# Substitutions in a minibinder against a bacterial acyltransferase

Our target was a bacterial acyltransferase: MWRGLFINWLASSPLLVNPVRASLMRLYGIRTTTNGIRPGCYFAGRDVVIGADTFVNYRCFFDGSAPIRIGKKCGIGMEVLFCTSTHIMGSATERAGHVNPQPITVGDGCWIGARSVILPGVTIGDGCVIGAGAVVNKDCAPNGMYAGVPARRVKELPVED

We started from this minibinder: GEEEFQRLMRQLQRDLAAYLEKMRKRGYTPEQLEEIRSANEFVLSVLRVGHAEEVAAEALRNN

Predicted starting complex, target first:
């Protein structure tokens, strides 16, 4: 069976009820207990972990060249791009040198705004909010709001017991 | 195991039935409801094949 082609095409359908979509994603190899994956998401590889009670909105893209880990109780906005593909910067005659994929980690309780781009090798700490349309090119320390292109920490968020 | 898989399949069938009833109350036509039902039933069949392949693979590893 062409699992990758089949599952990404089939699971994207808006006709599927969410638990059926999630079960199909688990058959593909996505490690998750959530049923909250909306239609149109694409998983270019299997090494993706999505924590409990995390919601993934429409048309998110999960690059598969290195591991992607998303914590529990996150809200992932529509059309978020998790990009793990990169290259070692080469010479002026070929800037995209040797492939150098890097993983992405998102902590617990994060809110990732719609159409943001998470670049290779980034770790987003627990409790962060990423503004819509942001390009996250560096690690985000916990409990911060980050926004812009490139994203910068614009606000401290409360840490609560 | 086999009992856990059958429980999952029964739960998914119940989830589908509940969703179809919800859509029927919203005025979906019999044709629209059948399109939804058949798409989800097809995926359920894919899950059954995947389970059967795992069972077969486990049997080969144990022999």
């Amino acid at each position: 069976m062409w699992r990758g082609l089949f599952i990404n095409w089939l699971a994207s359908s808006p006709l599927l009820v969410n638990p059926v979509r999630a079960s199909l994603m688990r058959l593909y190899g996505i490690r998750t207990t959530t049923n909250g994956i909306r239609p149109g998401c694409y998983f270019a590889g299997r090494d993706v972990v999505i924590g409990a009670d995390t919601f993934v909105n429409y048309r998110c893209f999960f690059d598969g060249s290195a591991p992607i880990r998303i914590g529990k109780k996150c809200g992932i906005g529509m059309e978020v791009l998790f990009c793990t593909s990169t290259h070692i910067m080469g010479s002026a005659t070929e800037r995209a040198g040797h492939v150098n994929p890097q993983p992405i980690t998102v902590g617990d309780g994060c809110w990732i705004g719609a159409r943001s781009v998470i670049l290779p090798g980034v770790t987003i700490g627990d409790g962060c909010v990423i503004g819509a349309g942001a390009v996250v090119n560096k690690d985000c320390a916990p409990n911060g709001m980050y926004a812009g292109v490139p994203a910068r920490r614009v606000k401290e968020l409360p840490v609560e017991d | 195991g086999e009992e856990e898989f059958q429980r999952l399949m029964r739960q998914l069938q119940r989830d589908l039935a509940a969703y179809l009833e919800k859509m029927r109350k919203r005025g979906y036509t019999p044709e629209q409801l059948e399109e939804i039902r058949s798409a989800n039933e097809f995926v359920l069949s894919v899950l059954r094949v995947g389970h059967a392949e795992e069972v077969a693979a486990e049997a080969l590893r144990n022999n």

Nothing here was measured in a lab; every structure and every outcome was computed.

## Round 1: L to K at position 8

We began with L to K at position 8, in the binder's first helix, where the leucine grazed the target's S23. What happened to predicted binding was that it stayed put. The lysine made no lasting contact, so the leucine's light touch was probably dispensable. The starting design remained our incumbent, the best so far.

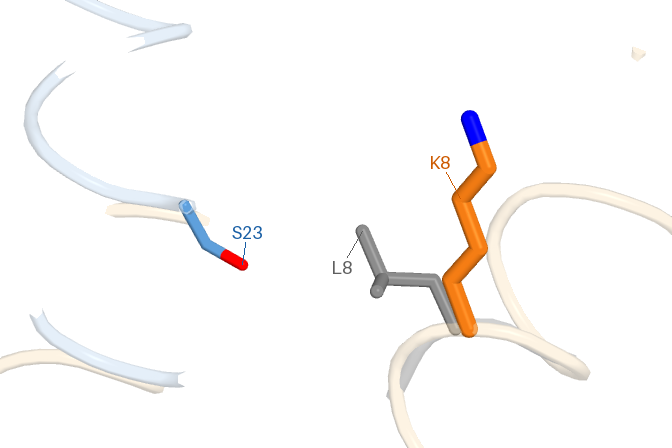
L to K at position 8 beside target S23, with the old side chain gray, the new one orange and target residues blue. Here and below, any dashes link polar atoms that lie close in one sampled model; the text counts only contacts that most of the models share.

## Round 2: A to V at position 39

In the second helix came A to V at position 39, where the alanine rested against L15 in a target loop. Assessed by prediction, this binder performed like the incumbent. Valine met the same leucine, apparently gaining nothing from its extra bulk, and was not kept.

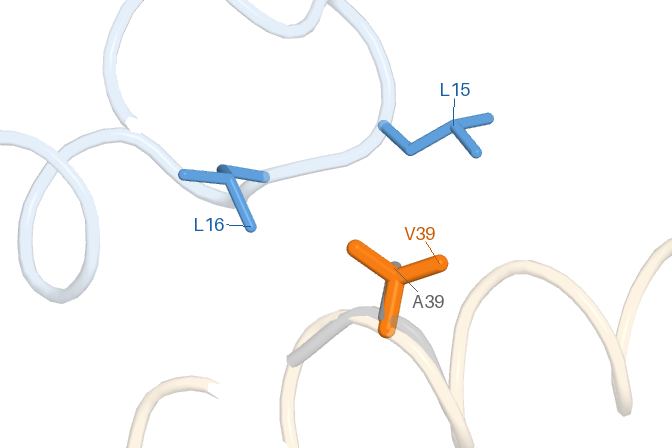
A to V at position 39, with target L15 and L16.

## Round 3: E to R at position 35

E to R at position 35 reversed a charge in the second helix, where the glutamate also leaned on the target's L15. Honestly, in the prediction this mutant looked like an improvement, and it became the incumbent. Yet the arginine only brushed L15. The new charge may have mattered, but the contacts did not explain the gain.

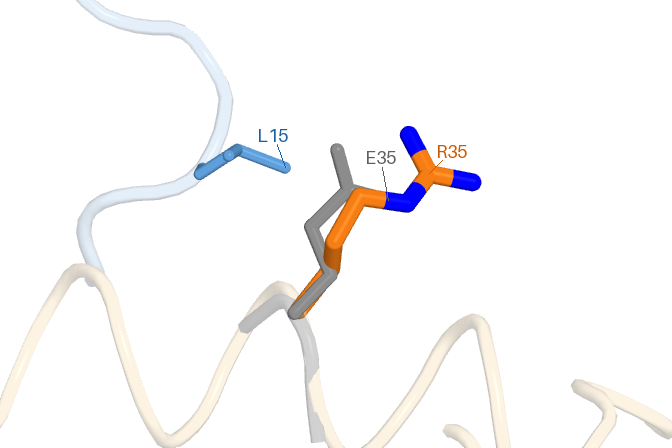
E to R at position 35, with target L15.

## Round 4: L to I at position 8

We returned to the leucine that grazed the target's S23, with L to I at position 8. The predicted verdict was a severely impaired binder, so the incumbent stayed. The isoleucine did reach the target's L27. But unlike leucine or lysine, it branches right beside the backbone, which may have strained the helix or shifted how it sat.

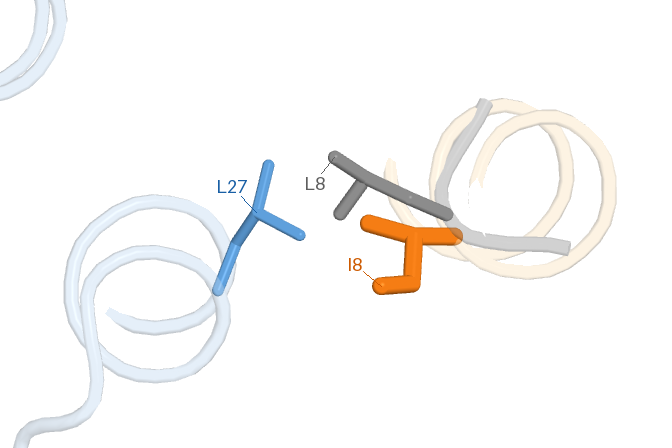
L to I at position 8, with target L27 and the old binder laid onto the new pose.

## Round 5: L to T at position 8 and V to H at position 46

Here L to T at position 8 came with V to H at position 46. The leucine skimmed the target's S23, and the valine, in the second helix, lightly touched its L10, L24 and L27. This mutant was expected to bind far less avidly than the incumbent, and was dropped.

The threonine held no contact, while the histidine lay against the target's Y28 and hydrogen-bonded to it. Binder N40 gained contact with target V17, but binder F42 lost target F6. Threonine branches as isoleucine does, and histidine brought polarity to a greasy patch; either could have been responsible.

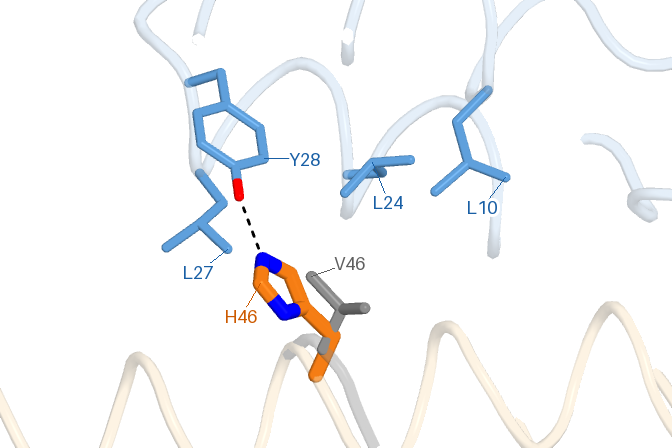
V to H at position 46, with target L10, L24, L27 and Y28.

## Round 6: L to I at position 16 and L to A at position 60

Next we had L to I at position 16 and L to A at position 60. The former leucine, in the first helix, just reached the target's V17; the latter, late in the second, had no regular contact. This variant's affinity was estimated to be higher than the incumbent's, and both substitutions went forward.

The isoleucine settled against the target's V20, binder N40 picked up target V17, and the alanine stayed clear of the target. Snugger hydrophobic packing was a plausible reason, though neither substitution was tested alone.

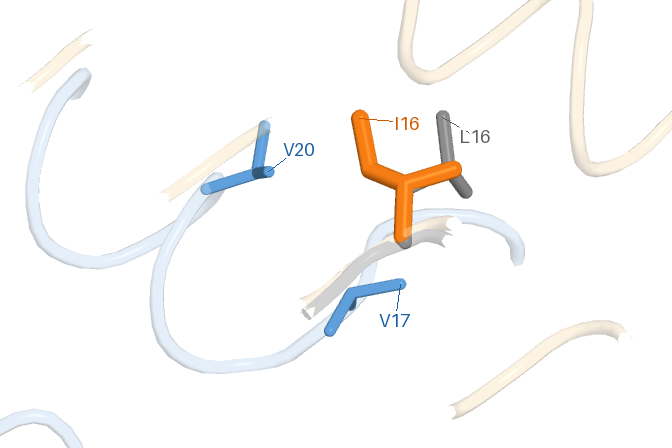
L to I at position 16, with target V17 and V20.

## Round 7: V to A at position 43

V to A at position 43 trimmed a central residue of the second helix, one nestled among the target's L10, L16, V20 and L24. What happened to binding, as computed, was that it went up, giving us a new incumbent.

The alanine retained only target L16, but look one turn along: binder V46 now pressed against target F6, L10 and L24. The smaller side chain probably let the helix settle closer, so a neighbor gained what this position gave up.

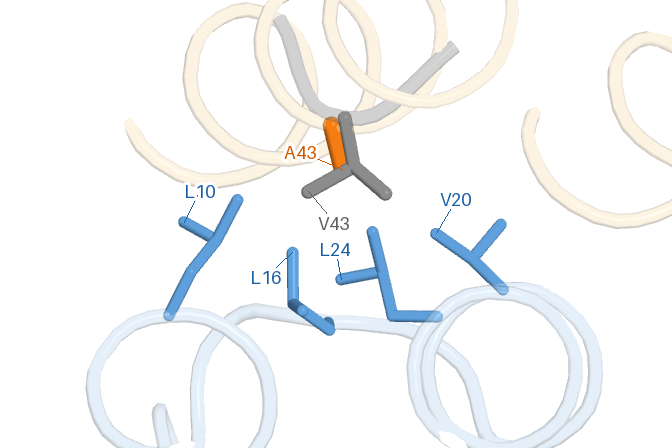
V to A at position 43, with target L10, L16, V20 and L24.

## Round 8: L to F at position 47

Further along that helix came L to F at position 47, where the leucine lay across the target's helical S23, L24 and L27. On assessment, the modelled binder underperformed the incumbent and was set aside. Phenylalanine kept S23 and L27 but lost L24, suggesting that a flat ring fitted this surface less well than leucine.

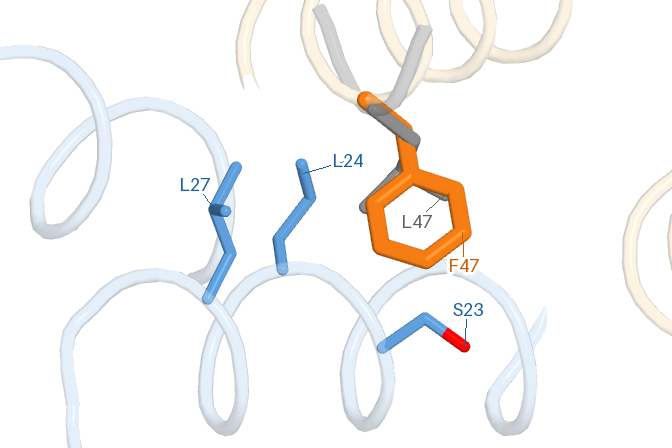
L to F at position 47, with target S23, L24 and L27.

## Round 9: A to Q at position 39

A to Q at position 39 put a longer, polar side chain where alanine touched the target's L15. Honestly, the prediction looked like a wash, and the incumbent stood. Glutamine kept L15, reached target L10 and hydrogen-bonded to target S13. Meanwhile binder N40 lost target V17 and binder A43 lost target L16, so gains and losses may have cancelled.

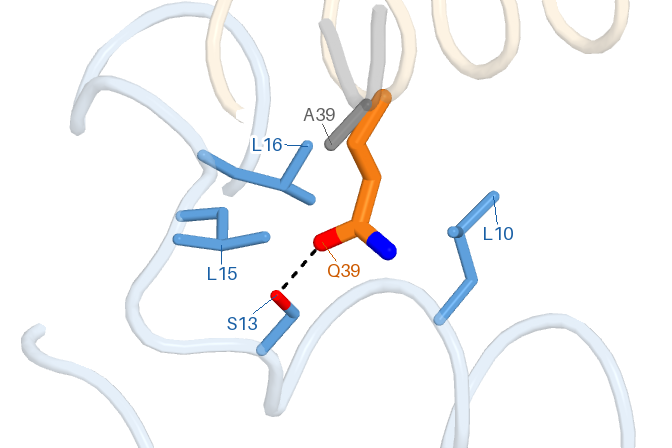
A to Q at position 39, with target L10, S13, L15 and L16.

## Round 10: A to Q at position 39 and E to Q at position 41

A to Q at position 39 then returned alongside E to Q at position 41. The alanine sat on the target's L15, while the glutamate had no settled partner there. The computed verdict was an equivalent binder, and neither substitution was kept.

Binder Q39 again hydrogen-bonded to target S13, this time resting on L15 and L16, and binder A43 again lost target L16. Q41 stayed off the interface, so the charge there seemed to matter little.

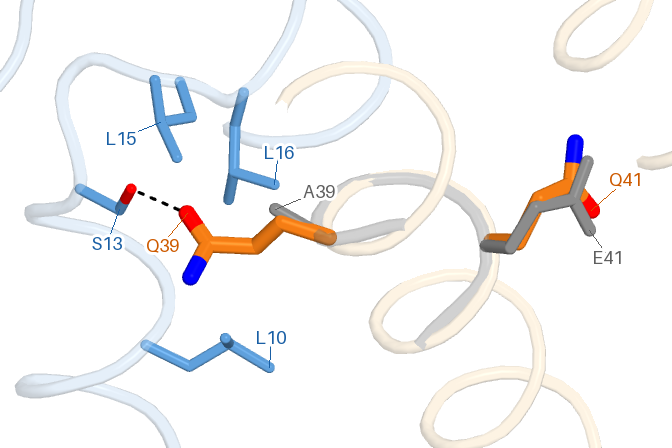
A to Q at position 39 and E to Q at position 41, with target L10, S13, L15 and L16.

## Round 11: I to M at position 16 and E to Y at position 53

I to M at position 16 was paired with E to Y at position 53. The isoleucine sat against the target's V20. The glutamate, in the second helix, had formed a salt bridge with target R3 in the starting design but no longer held any contact. This mutant was predicted to bind less avidly than the incumbent, which stayed.

The methionine only skimmed target V17, much as the original leucine had, and the tyrosine found no partner. Losing V20 was the likelier cause, though the pairing left that open.

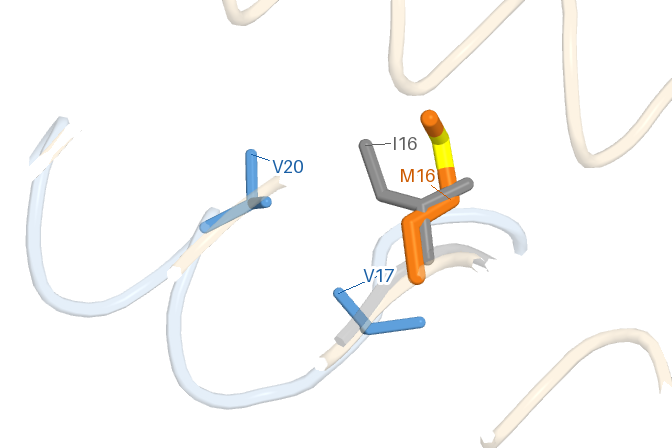
I to M at position 16, with target V17 and V20.

## Round 12: L to Y at position 12 and Y to S at position 19

In the first helix, L to Y at position 12 came with Y to S at position 19. The leucine covered the target's P19 and V20, and the old tyrosine its V17. Affinity was estimated to be lower than the incumbent's, so both were discarded.

Binder Y12 kept P19 and V20 and added packing and a hydrogen bond with target S23. But the serine scarcely reached target V17, and binder N40 lost that residue too. Uncovering V17 may have outweighed the new bond.

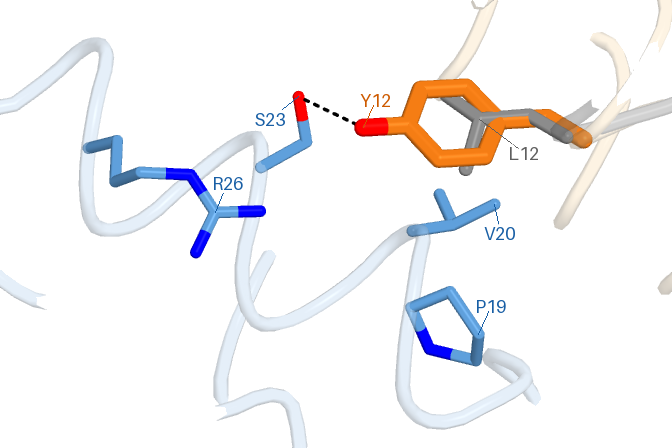
L to Y at position 12, with target P19, V20, S23 and R26.

## Round 13: E to D at position 53

E to D at position 53 shortened a glutamate that had no stable hold on the target. What happened to modelled binding was that it held level, and we kept the glutamate. Aspartate had the same charge and was equally unengaged, which probably explained the tie.

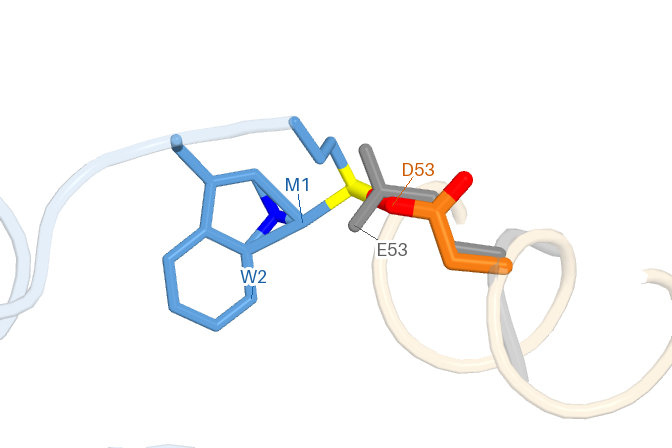
E to D at position 53, with target M1 and W2.

## Round 14: L to K at position 12 and F to H at position 42

L to K at position 12 and F to H at position 42 made both helices more polar. The leucine lay on the target's P19 and V20, the phenylalanine on its F6 and L10. Assessed computationally, the binder fell short of the incumbent and was not kept.

Both new side chains retained those partners, and the lysine hydrogen-bonded to target S23. However, binder N40 lost target V17 and binder V46 lost target F6. Burying polar groups against hydrophobic ones was probably costly, though we could not divide the blame.

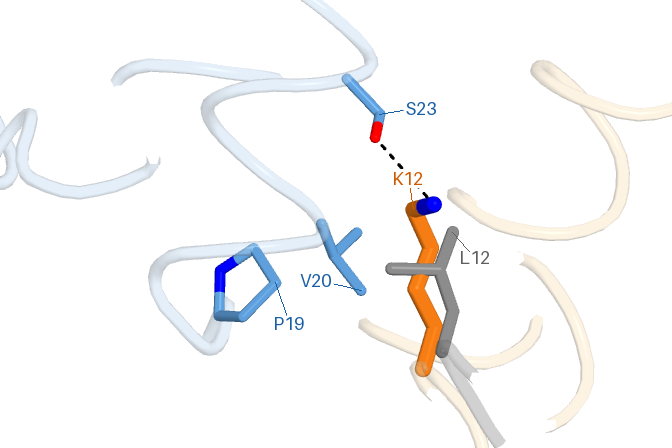
L to K at position 12, with target P19, V20 and S23.

## Round 15: L to Y at position 44

L to Y at position 44 enlarged a second-helix residue that only grazed the target's V20. Honestly, the predicted result looked like a step backward, and the incumbent held. The tyrosine made no sustained contact. Perhaps it disturbed the binder's own packing, since so faint a lost contact hardly explained the drop.

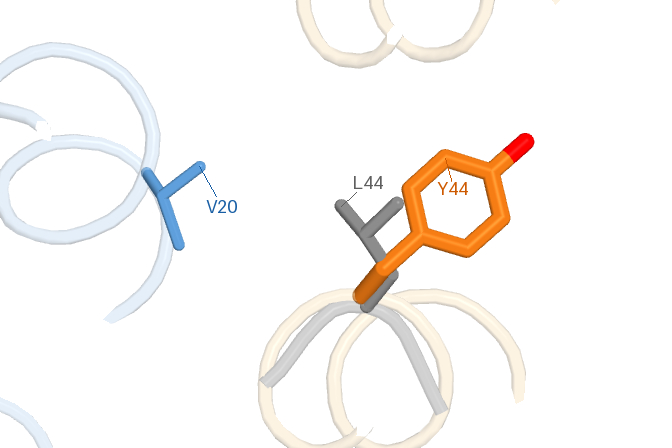
L to Y at position 44, with target V20.

## Round 16: A to W at position 39 and V to A at position 49

A to W at position 39 came with V to A at position 49, also in the second helix. The alanine touched the target's L15; the valine had no consistent contact. The predicted verdict was an equivalent binder, leaving the incumbent in place.

Tryptophan spread over target W9, L10 and L15, and binder R35 closed onto L15, while A49 stayed away from the target. Position 39 seemed roomy, but again a wider reach came with no predicted benefit.

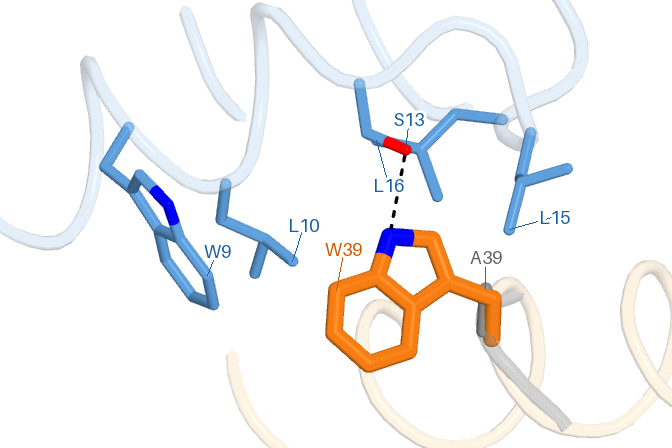
A to W at position 39, with target W9, L10, S13, L15 and L16.

## Round 17: Y to I at position 19 and N to L at position 40

Y to I at position 19 was combined with N to L at position 40. The tyrosine rested on the target's V17. The asparagine hydrogen-bonded to the backbone of target L15 and V17 and nestled against L16 and V17. This mutant was expected to bind far less avidly than the incumbent, and was rejected.

No reliable arrangement of the complex emerged, so there were no new contacts to read. Leucine's side chain cannot make those hydrogen bonds, so the binder may have lost its anchor, though removing the tyrosine could also have contributed.

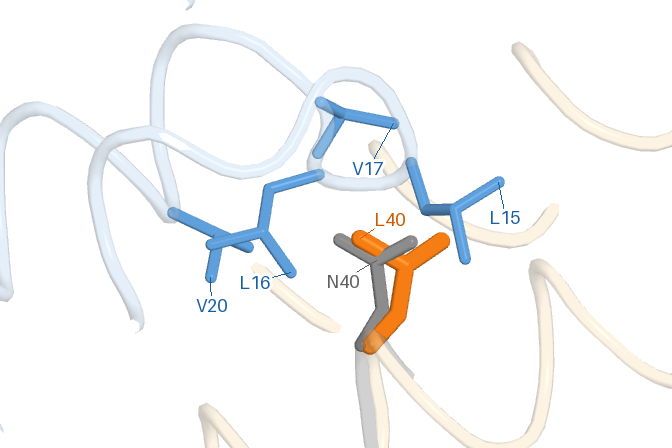
N to L at position 40, with target L15, L16, V17 and V20 and the variant laid onto the earlier design's pose.

## The resulting design

The best design overall was the incumbent from round 7: GEEEFQRLMRQLQRDIAAYLEKMRKRGYTPEQLERIRSANEFALSVLRVGHAEEVAAEAARNN

It carried E to R at position 35, L to I at position 16, L to A at position 60 and V to A at position 43. Its interface was modelled with confidence, and it was predicted to bind far better than the starting design.

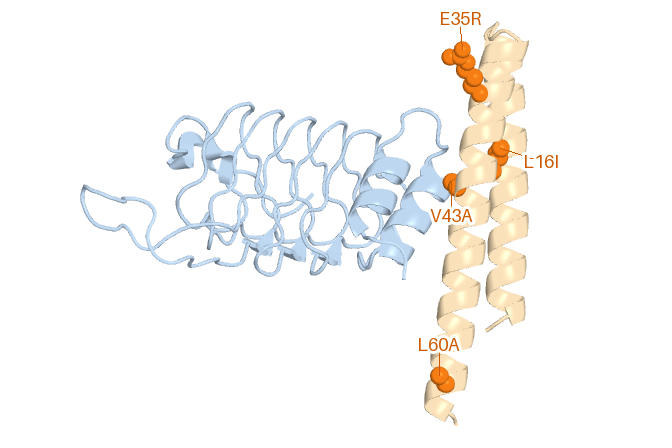
The whole final complex, with the target pale blue, the binder pale orange and side chains that differ from the start as orange spheres.

## What this target wanted

The predictions favored a close hydrophobic fit around a polar anchor, binder N40, which held the backbone of the target's loop at L15 and V17. In the binder's first helix, they favored leucine at 12 and isoleucine at 16 against target V20, and tyrosine at 19 over target V17. In the second, they favored phenylalanine at 42 and valine at 46 against target F6 and L10, with leucine at 47 across target S23, L24 and L27. Several of these preferences rested on paired substitutions.

Single substitutions supported a small alanine at binder position 43 and, less explicably, arginine at 35. Position 39 tolerated side chains small and large without reward.

The predictions argued against branching beside the backbone at binder position 8 and aromatic rings at 44 or 47. More tentatively, they argued against polar side chains at 12, 42 or 46, and against giving up Y19 or N40. Added hydrogen bonds to the target's S13, S23 or Y28 never came with a predicted gain.